The starting design was a 71-residue minibinder against a TetR C-terminal domain-containing protein from an unclassified Amycolatopsis.

Target sequence: MGVCSVVPEAPPRERVLALVRAFREALLTHRDGARVYAGTHATGPNTLGLAGSLVGALREAGFDAVAALEKALLLMHFTTGHVLEEQAATGGEAYSHLSEVGEHFTTMNYADLFERGIRLMTTDLR

Starting binder sequence: MTIRERLKEFLRELLKDYDPEIVEEVLRLVDRFFDAFGDDDDVDDEENLRILYYAFYNIAINLIVLKQANN

The two are predicted to dock like this:
């Protein structure tokens, strides 16, 4: 049995999903990770690296450069906002600002909401 | 009413007391999202609409936080 070939790159959609899941996990690792992330500027090297990786996968999926960047930013905005909501919900404040929407979502599993959101936002990928 | 129109109406009401620049940005992101999908006239799926409400609400929250951080 020879050396296995390098594991093939996952399909572009799976790579996008993996990147945004990793981003969510990174933000959740710290008590106020999403708030700190937003406060330290979205243009740091780690943020640009993530955006570049997302754009690369989206370009491979067939998006042009502008569309790929816009979808990458959309996914990053969603992920950060989702973690902000999840972390604020333990303190109750974000719930009060969106009582109409908050009632719908305060009893739901945040991980499930995230997964459903990123899958819906990537349904146009193969 | 299309799902795009329902979502935009929801966001306008939700964000009516916020900075109009943020509202406009969120609405542009909605349009860009649906432009990538094409028209989705078959969406009577309330579950998809509910998830889209959640998704764009969180996008809006992030934009609000970013604006505050830059002040």

All structures and binding outcomes here were computed predictions, and none was measured in an experiment.

The binder's third helix made most of the contacts. Its I51, L52, A55, F56 and I59 lay along a hydrophobic surface that included target L74, F78 and L120. Binder Y54 and N62 hydrogen-bonded to target H82 and H77, respectively. At one end of this helix E47 formed a salt bridge with target R116, and near the other L66 met target A38. The second helix added L29, F33 and F37 to the interface, while F10 of the first touched target V101.

## Variant 1: L14P/F56Y

Binder L14 in the first helix grazed target V101, and F56 in the third rested on target L74. Predicted binding for L14P/F56Y was weaker than for the starting design, which was retained. P14 met target H97, but Y56 hardly reached target L74, and binder F10 and F33 lost target V101 and L74, respectively. Proline may have distorted its helix, or the tyrosine hydroxyl may have suited its nonpolar neighbour poorly.

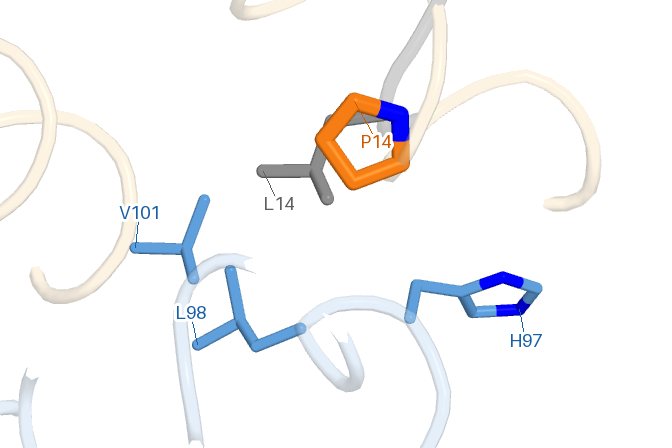
L14P near target H97, L98 and V101, with the old side chain gray, the new one orange and target residues blue. Throughout, dashed lines are the polar contacts of just the one model drawn; the text goes by what most predictions agree on, which may be fewer bonds.

## Variant 2: A55V

Binder A55, midway along the third helix, touched target F78. The A55V variant's modelled grip was tighter than before, and it became the best design so far. Valine kept that contact and added target G117 and M121, although binder F56 slipped off target L74. The two extra methyl groups probably filled space left beside the target's glycine, which has no side chain.

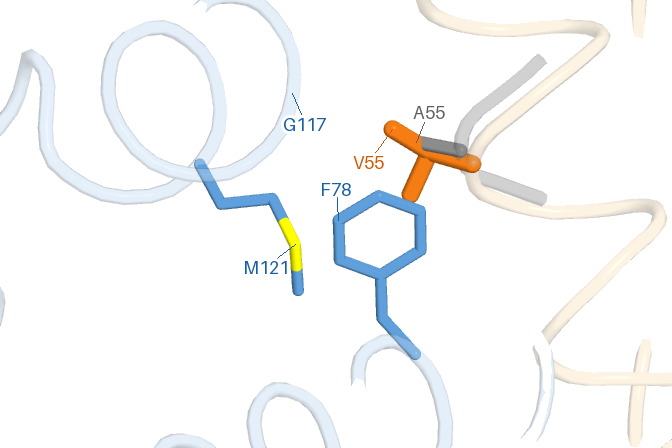
A55V with target F78, G117 and M121.

## Variant 3: A36G/L66W

Binder A36 in the second helix brushed target D124, and L66 sat against target A38. With A36G/L66W applied, binding was predicted to be roughly maintained, and the pair was not adopted. G36 stayed marginal, while W66 spread across target Y37, A38, A42 and H77, and binder N70 hydrogen-bonded to target H41. Either these contacts were worth little, or glycine's low helix propensity offset them.

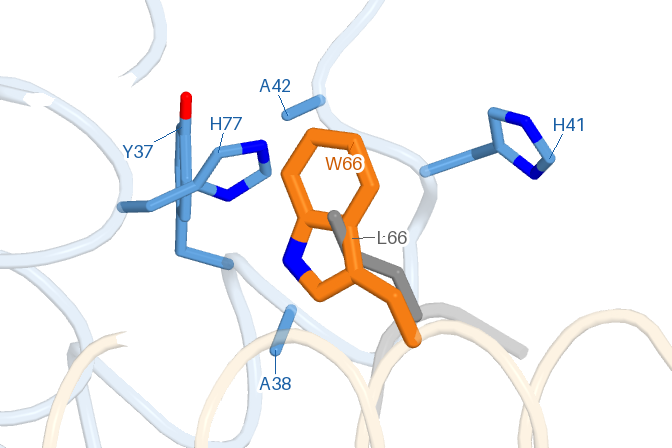
L66W among target Y37, A38, H41, A42 and H77.

## Variant 4: L63E

Binder L63, on the third helix, lay against target H77. Computed binding strength for L63E was far lower than for the best design so far. The glutamate hydrogen-bonded to the same histidine, but one bond probably could not repay the cost of drawing a charged group partly out of water.

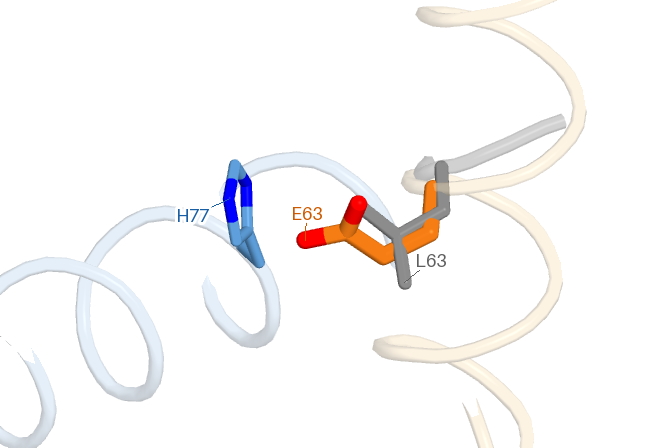
L63E beside target H77.

## Variant 5: R50L/N71S

Binder R50, early in the third helix, touched target H104, while the terminal N71 had no lasting contact. The R50L/N71S variant's predicted grip was about as tight as before, and neither substitution was kept. L50 added target F105, S71 remained free, and binder V65 lost target L84. The gain and loss may have cancelled.

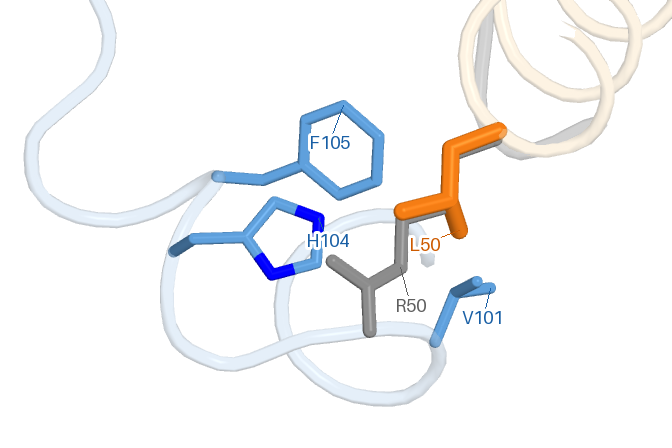
R50L near target V101, H104 and F105.

## Variant 6: I51V/V55L

Binder I51 contacted target R116 and L120, and V55, one turn along, sat against target F78, G117 and M121. With I51V/V55L applied, expected binding was greatly reduced. The binder could not be placed reliably, leaving no contacts to interpret. Leucine may have overfilled the space at 55, though trimming I51 could also have contributed.

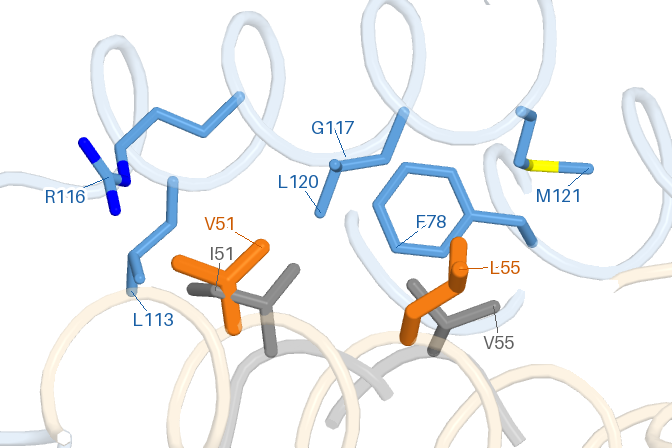
V55L and I51V with target F78, R116, G117, L120 and M121.

## Variant 7: N48D/L66V

Toward opposite ends of the third helix, binder N48 touched target L120 and L66 touched target A38. Predicted binding strength for N48D/L66V was about level with the best design so far, which stayed unchanged. Both new residues kept the old partners, suggesting that these positions allowed some variation.

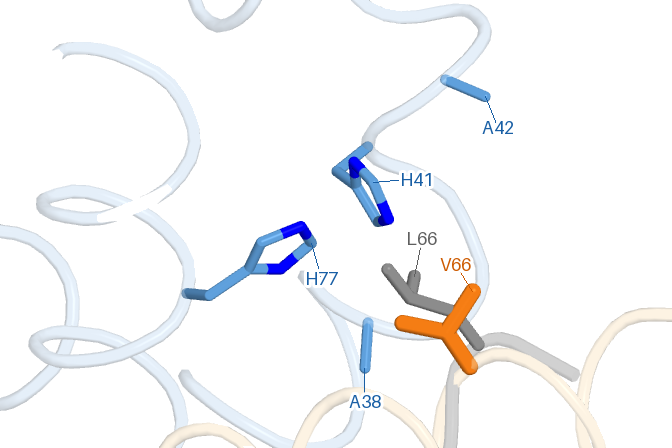
L66V near target A38, H41, A42 and H77.

## Variant 8: I59N

Binder I59 nestled among target L74, H77 and F78. The I59N variant's computed grip was much looser than before. Asparagine retained only target H77, and contacts shifted farther along the helix, with binder V65 moving from target L84 to A38. A polar amide was probably a poor replacement for hydrocarbon at this central hydrophobic site.

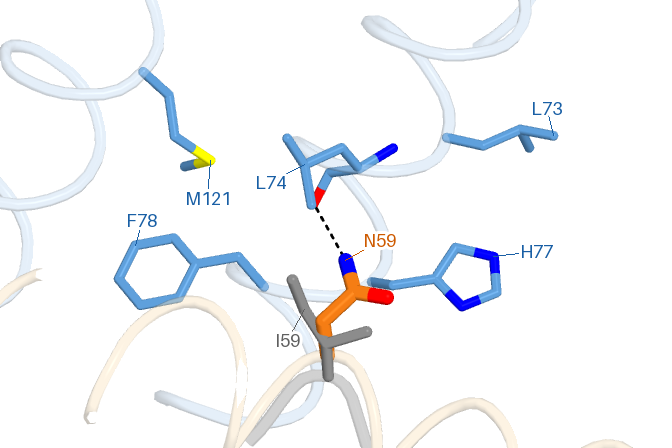
I59N among target L74, H77 and F78.

## Variant 9: F33L

From the second helix, binder F33 spanned target L74 and M121. With F33L applied, binding was predicted to be reduced. Leucine kept only target L74, and binder N48 lost target L120. The smaller side chain apparently lacked the ring's reach across this hydrophobic patch.

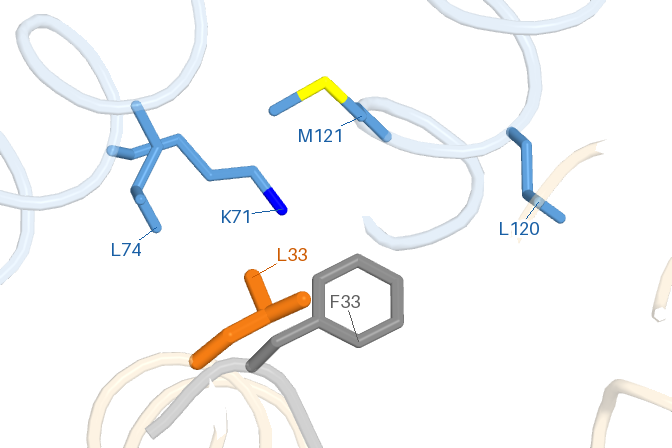
F33L with target K71, L74, L120 and M121.

## Variant 10: E47Q/N48Q

Binder E47 formed a salt bridge with target R116, and neighbouring N48 lay on target L120. Modelled binding strength for E47Q/N48Q was lower than for the best design so far. Q47 still touched the arginine without pairing charges, and Q48 only skimmed the leucine. Losing the salt bridge was a plausible cause, although the two effects were not separated.

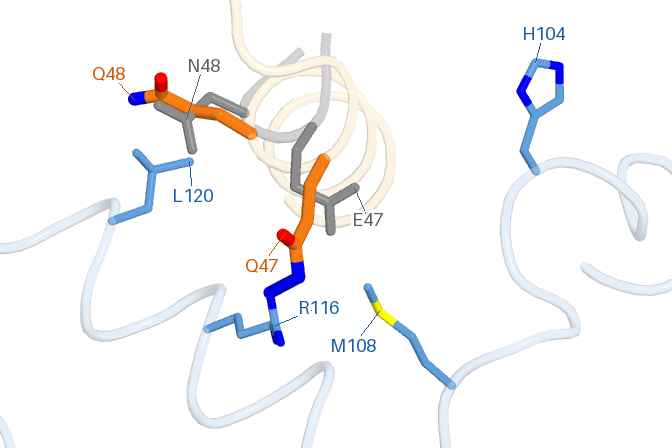
E47Q and N48Q near target H104, M108, R116 and L120.

## Variant 11: V55H

Binder V55 occupied the space between target F78, G117 and M121. The V55H variant's predicted grip was far looser than before, and no dependable arrangement of the complex emerged. Histidine was probably too large and polar for this site. A size limit would also fit the earlier variant containing leucine here.

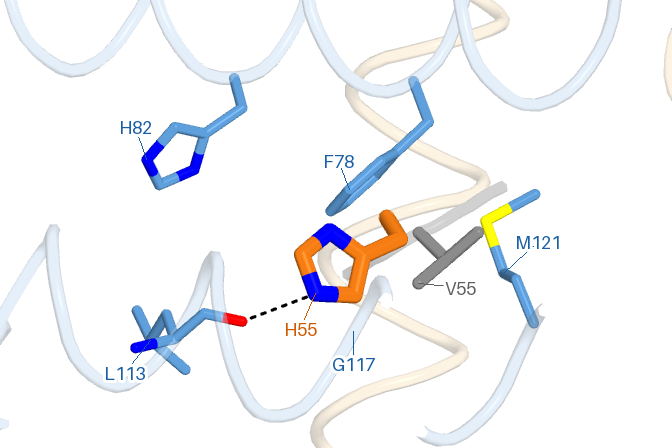
V55H with target F78, H82, L113, G117 and M121.

## Variant 12: L14F/L52Q

In the best design so far, binder L14 touched target H97 and L52 touched target L120. With L14F/L52Q applied, computed binding fell sharply. F14 moved onto target E100 and V101, and Q52 stayed against target L120, which binder N48 no longer reached. Placing an amide on that leucine may have been costly, but the bulkier residue at 14 could have shared the blame.

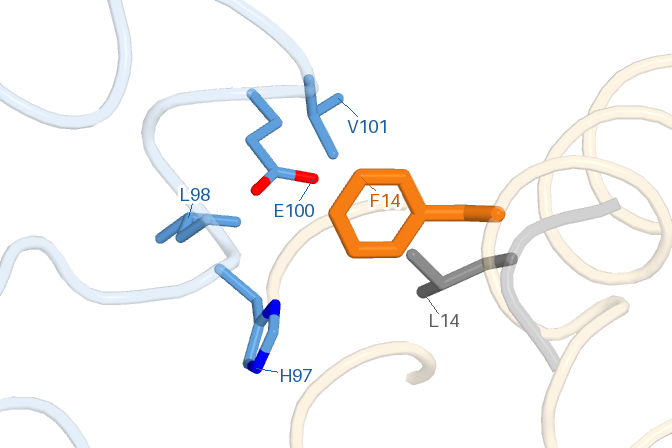
L14F near target H97, L98, E100 and V101.

## Variant 13: R50Y

Binder R50 rested on target H104. Expected binding strength for R50Y was about equal to that of the best design so far, so arginine stayed. Tyrosine reached both target H104 and F105, as leucine had. Extra contact at this position seemed to matter little.

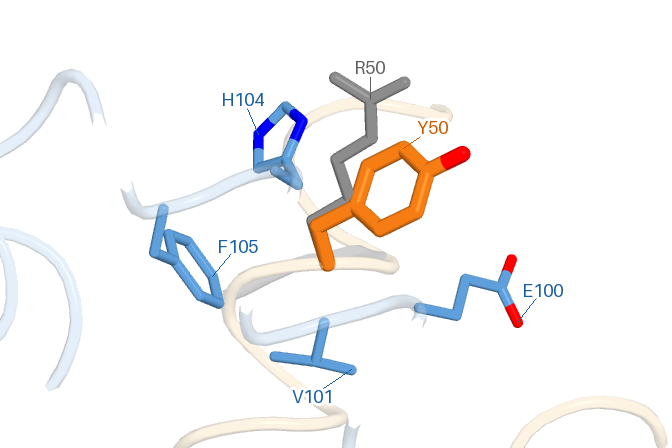
R50Y beside target E100, V101, H104 and F105.

## Variant 14: R50L/N58W

Binder R50 touched target H104, while N58 lay against target F78, G81 and H82. The R50L/N58W variant's modelled grip was much looser than before. L50 kept target H104, W58 added target E85 and L113, and binder L66 lost target A38. Since R50L had been tolerated in another pairing, crowding by tryptophan was the likelier explanation, despite its additional contacts.

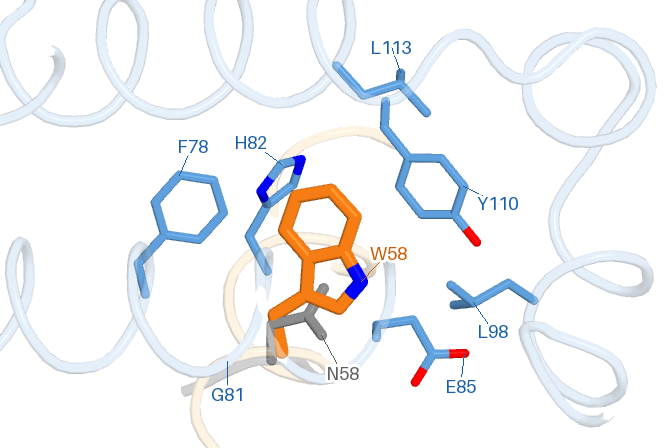
N58W among target F78, G81, H82, E85 and L113.

## Variant 15: R32Y/L52R

Binder R32 in the second helix formed a salt bridge with target E70, and L52 covered target L120. With R32Y/L52R applied, predicted binding was severely reduced. Y32 touched target E70 and L74 without the charge pair, R52 remained on target L120, and binder N48 lost that contact. Both the missing salt bridge and a charge against leucine could have hurt.

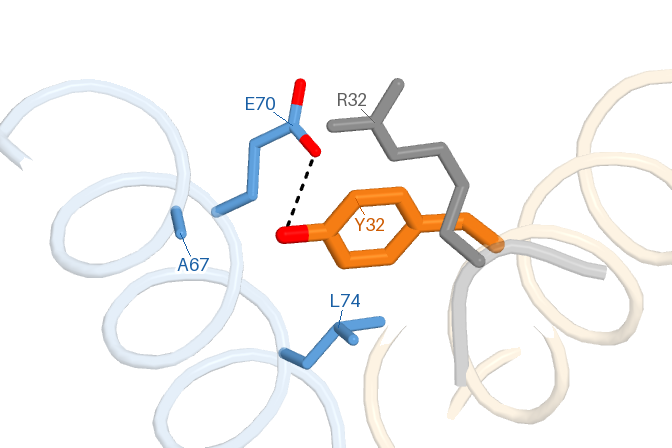
R32Y near target A67, E70 and L74.

## Variant 16: I61K/L66M

Late in the third helix, binder I61 scarcely reached target L84, and L66 contacted target A38. Computed binding strength for I61K/L66M was higher than for the best design so far, and both substitutions were carried forward with A55V. K61 lay along target L84 and formed a salt bridge with target E85, while M66 kept target A38. Binder Y57 gained a hydrogen bond to target E85, and binder V65 and A69 met target A38 and G39. Lysine's hydrocarbon stem and charged tip plausibly suited the adjacent leucine and glutamate, though methionine's share was unknown.

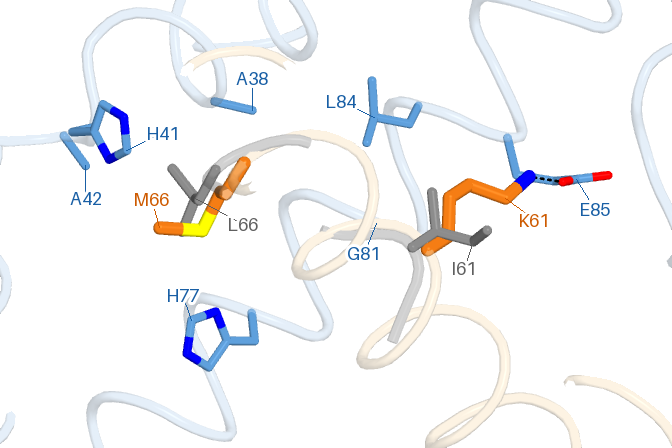
L66M and I61K with target A38, H41, L84 and E85.

## Variant 17: F37V/V55A

Binder F37 in the second helix touched target T123 and D124, and V55 touched target F78, G117 and M121. The F37V/V55A variant's predicted grip was scarcely tighter or looser than before, and it was set aside. V37 kept only target D124 and A55 only target F78, while binder F56 and I59 regained target L74. That repacking, or a benefit from V37, may have offset the return to alanine.

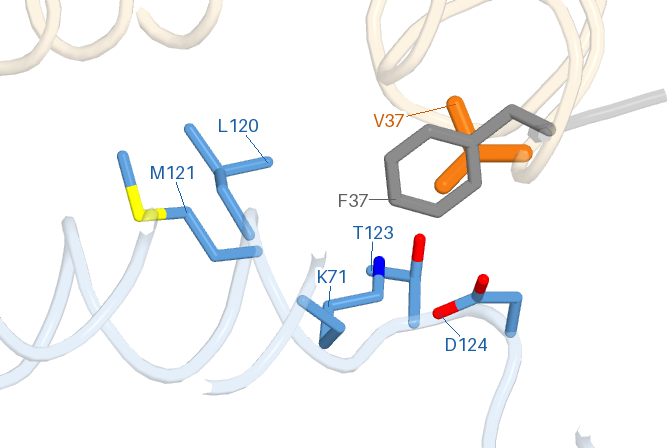
F37V near target M121, T123 and D124.

## Variant 18: F37Y/M66S

Binder F37 lay on target T123 and D124, and M66 on target A38. With F37Y/M66S applied, binding was expected to be reduced. The new tyrosine retained only target T123, and serine made just glancing contact with target A38. Serine was perhaps too small and polar for a position that had accepted several hydrophobic residues, though the tyrosine may also have cost something.

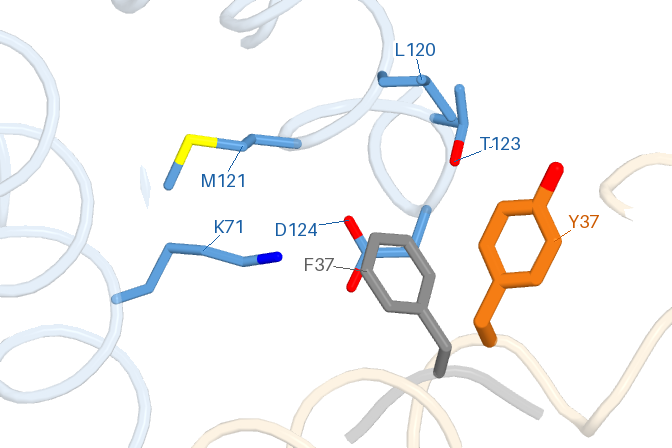
F37Y near target K71, T123 and D124.

## Variant 19: F37V/I59V

Binder F37 contacted target T123 and D124, while I59 now touched target H77 and F78. Predicted binding strength for F37V/I59V was higher than for the best design so far, and both substitutions were kept. V37 held only target D124, whereas V59 retained both partners and added target L74, which binder F56 also regained. Smaller nonpolar side chains may have let the helices settle closer, but neither substitution was tested alone.

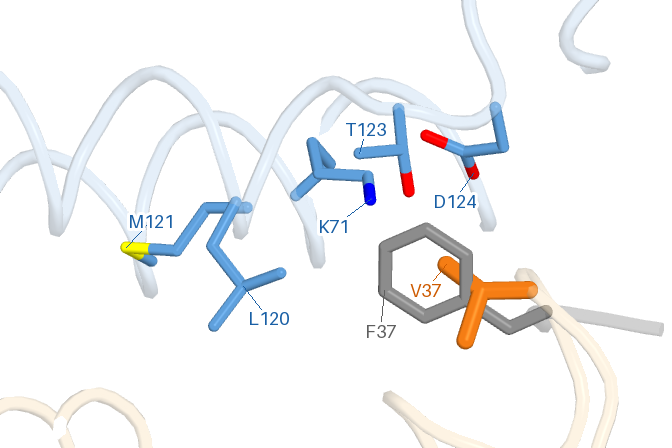
F37V with target K71, L120, M121, T123 and D124.

## The resulting design

The best design overall carried F37V/A55V/I59V/I61K/L66M. It was predicted to bind far better than the starting design, with a confidently modelled interface.

Final binder sequence: MTIRERLKEFLRELLKDYDPEIVEEVLRLVDRFFDAVGDDDDVDDEENLRILYYVFYNVAKNLIVMKQANN

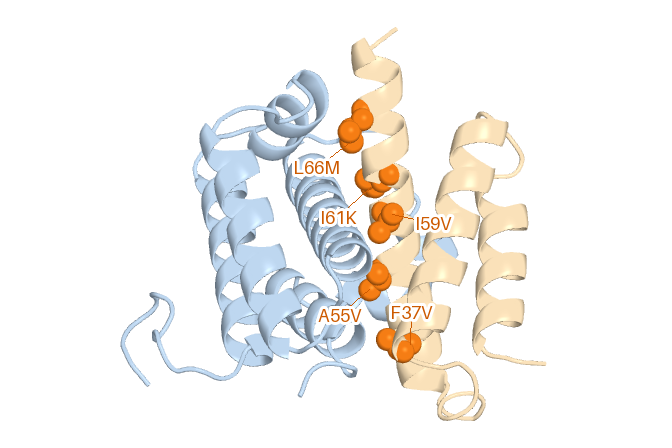
The whole final complex, with the target pale blue, the binder pale orange and side chains that differ from the start as orange spheres.

The predictions favored a helix laying compact hydrophobic side chains along target L74, F78, G117 and M121. Valine at binder position 55 was the only substitution that helped when tried alone, and position 59 suited valine or isoleucine. Binder F33, I51 and L52 extended this core, with phenylalanine preferred to leucine at 33.

Around the core, the favored design paired binder R32, E47 and K61 with target E70, R116 and E85, respectively. Binder Y54, Y57 and N62 supplied hydrogen bonds to target H82, E85 and H77, although these positions were never varied. Binder position 50 was permissive, 37 accommodated phenylalanine or valine, and 66 accepted hydrophobic residues of various sizes.

The predictions argued most directly against histidine at binder position 55, asparagine at 59 and glutamate at 63. Paired substitutions also cautioned against leucine at 55, tryptophan at 58, polar residues at 52 or 66, proline in the first helix and removal of salt bridges. Overall, they favored matching size and polarity at each site over simply touching more of the target.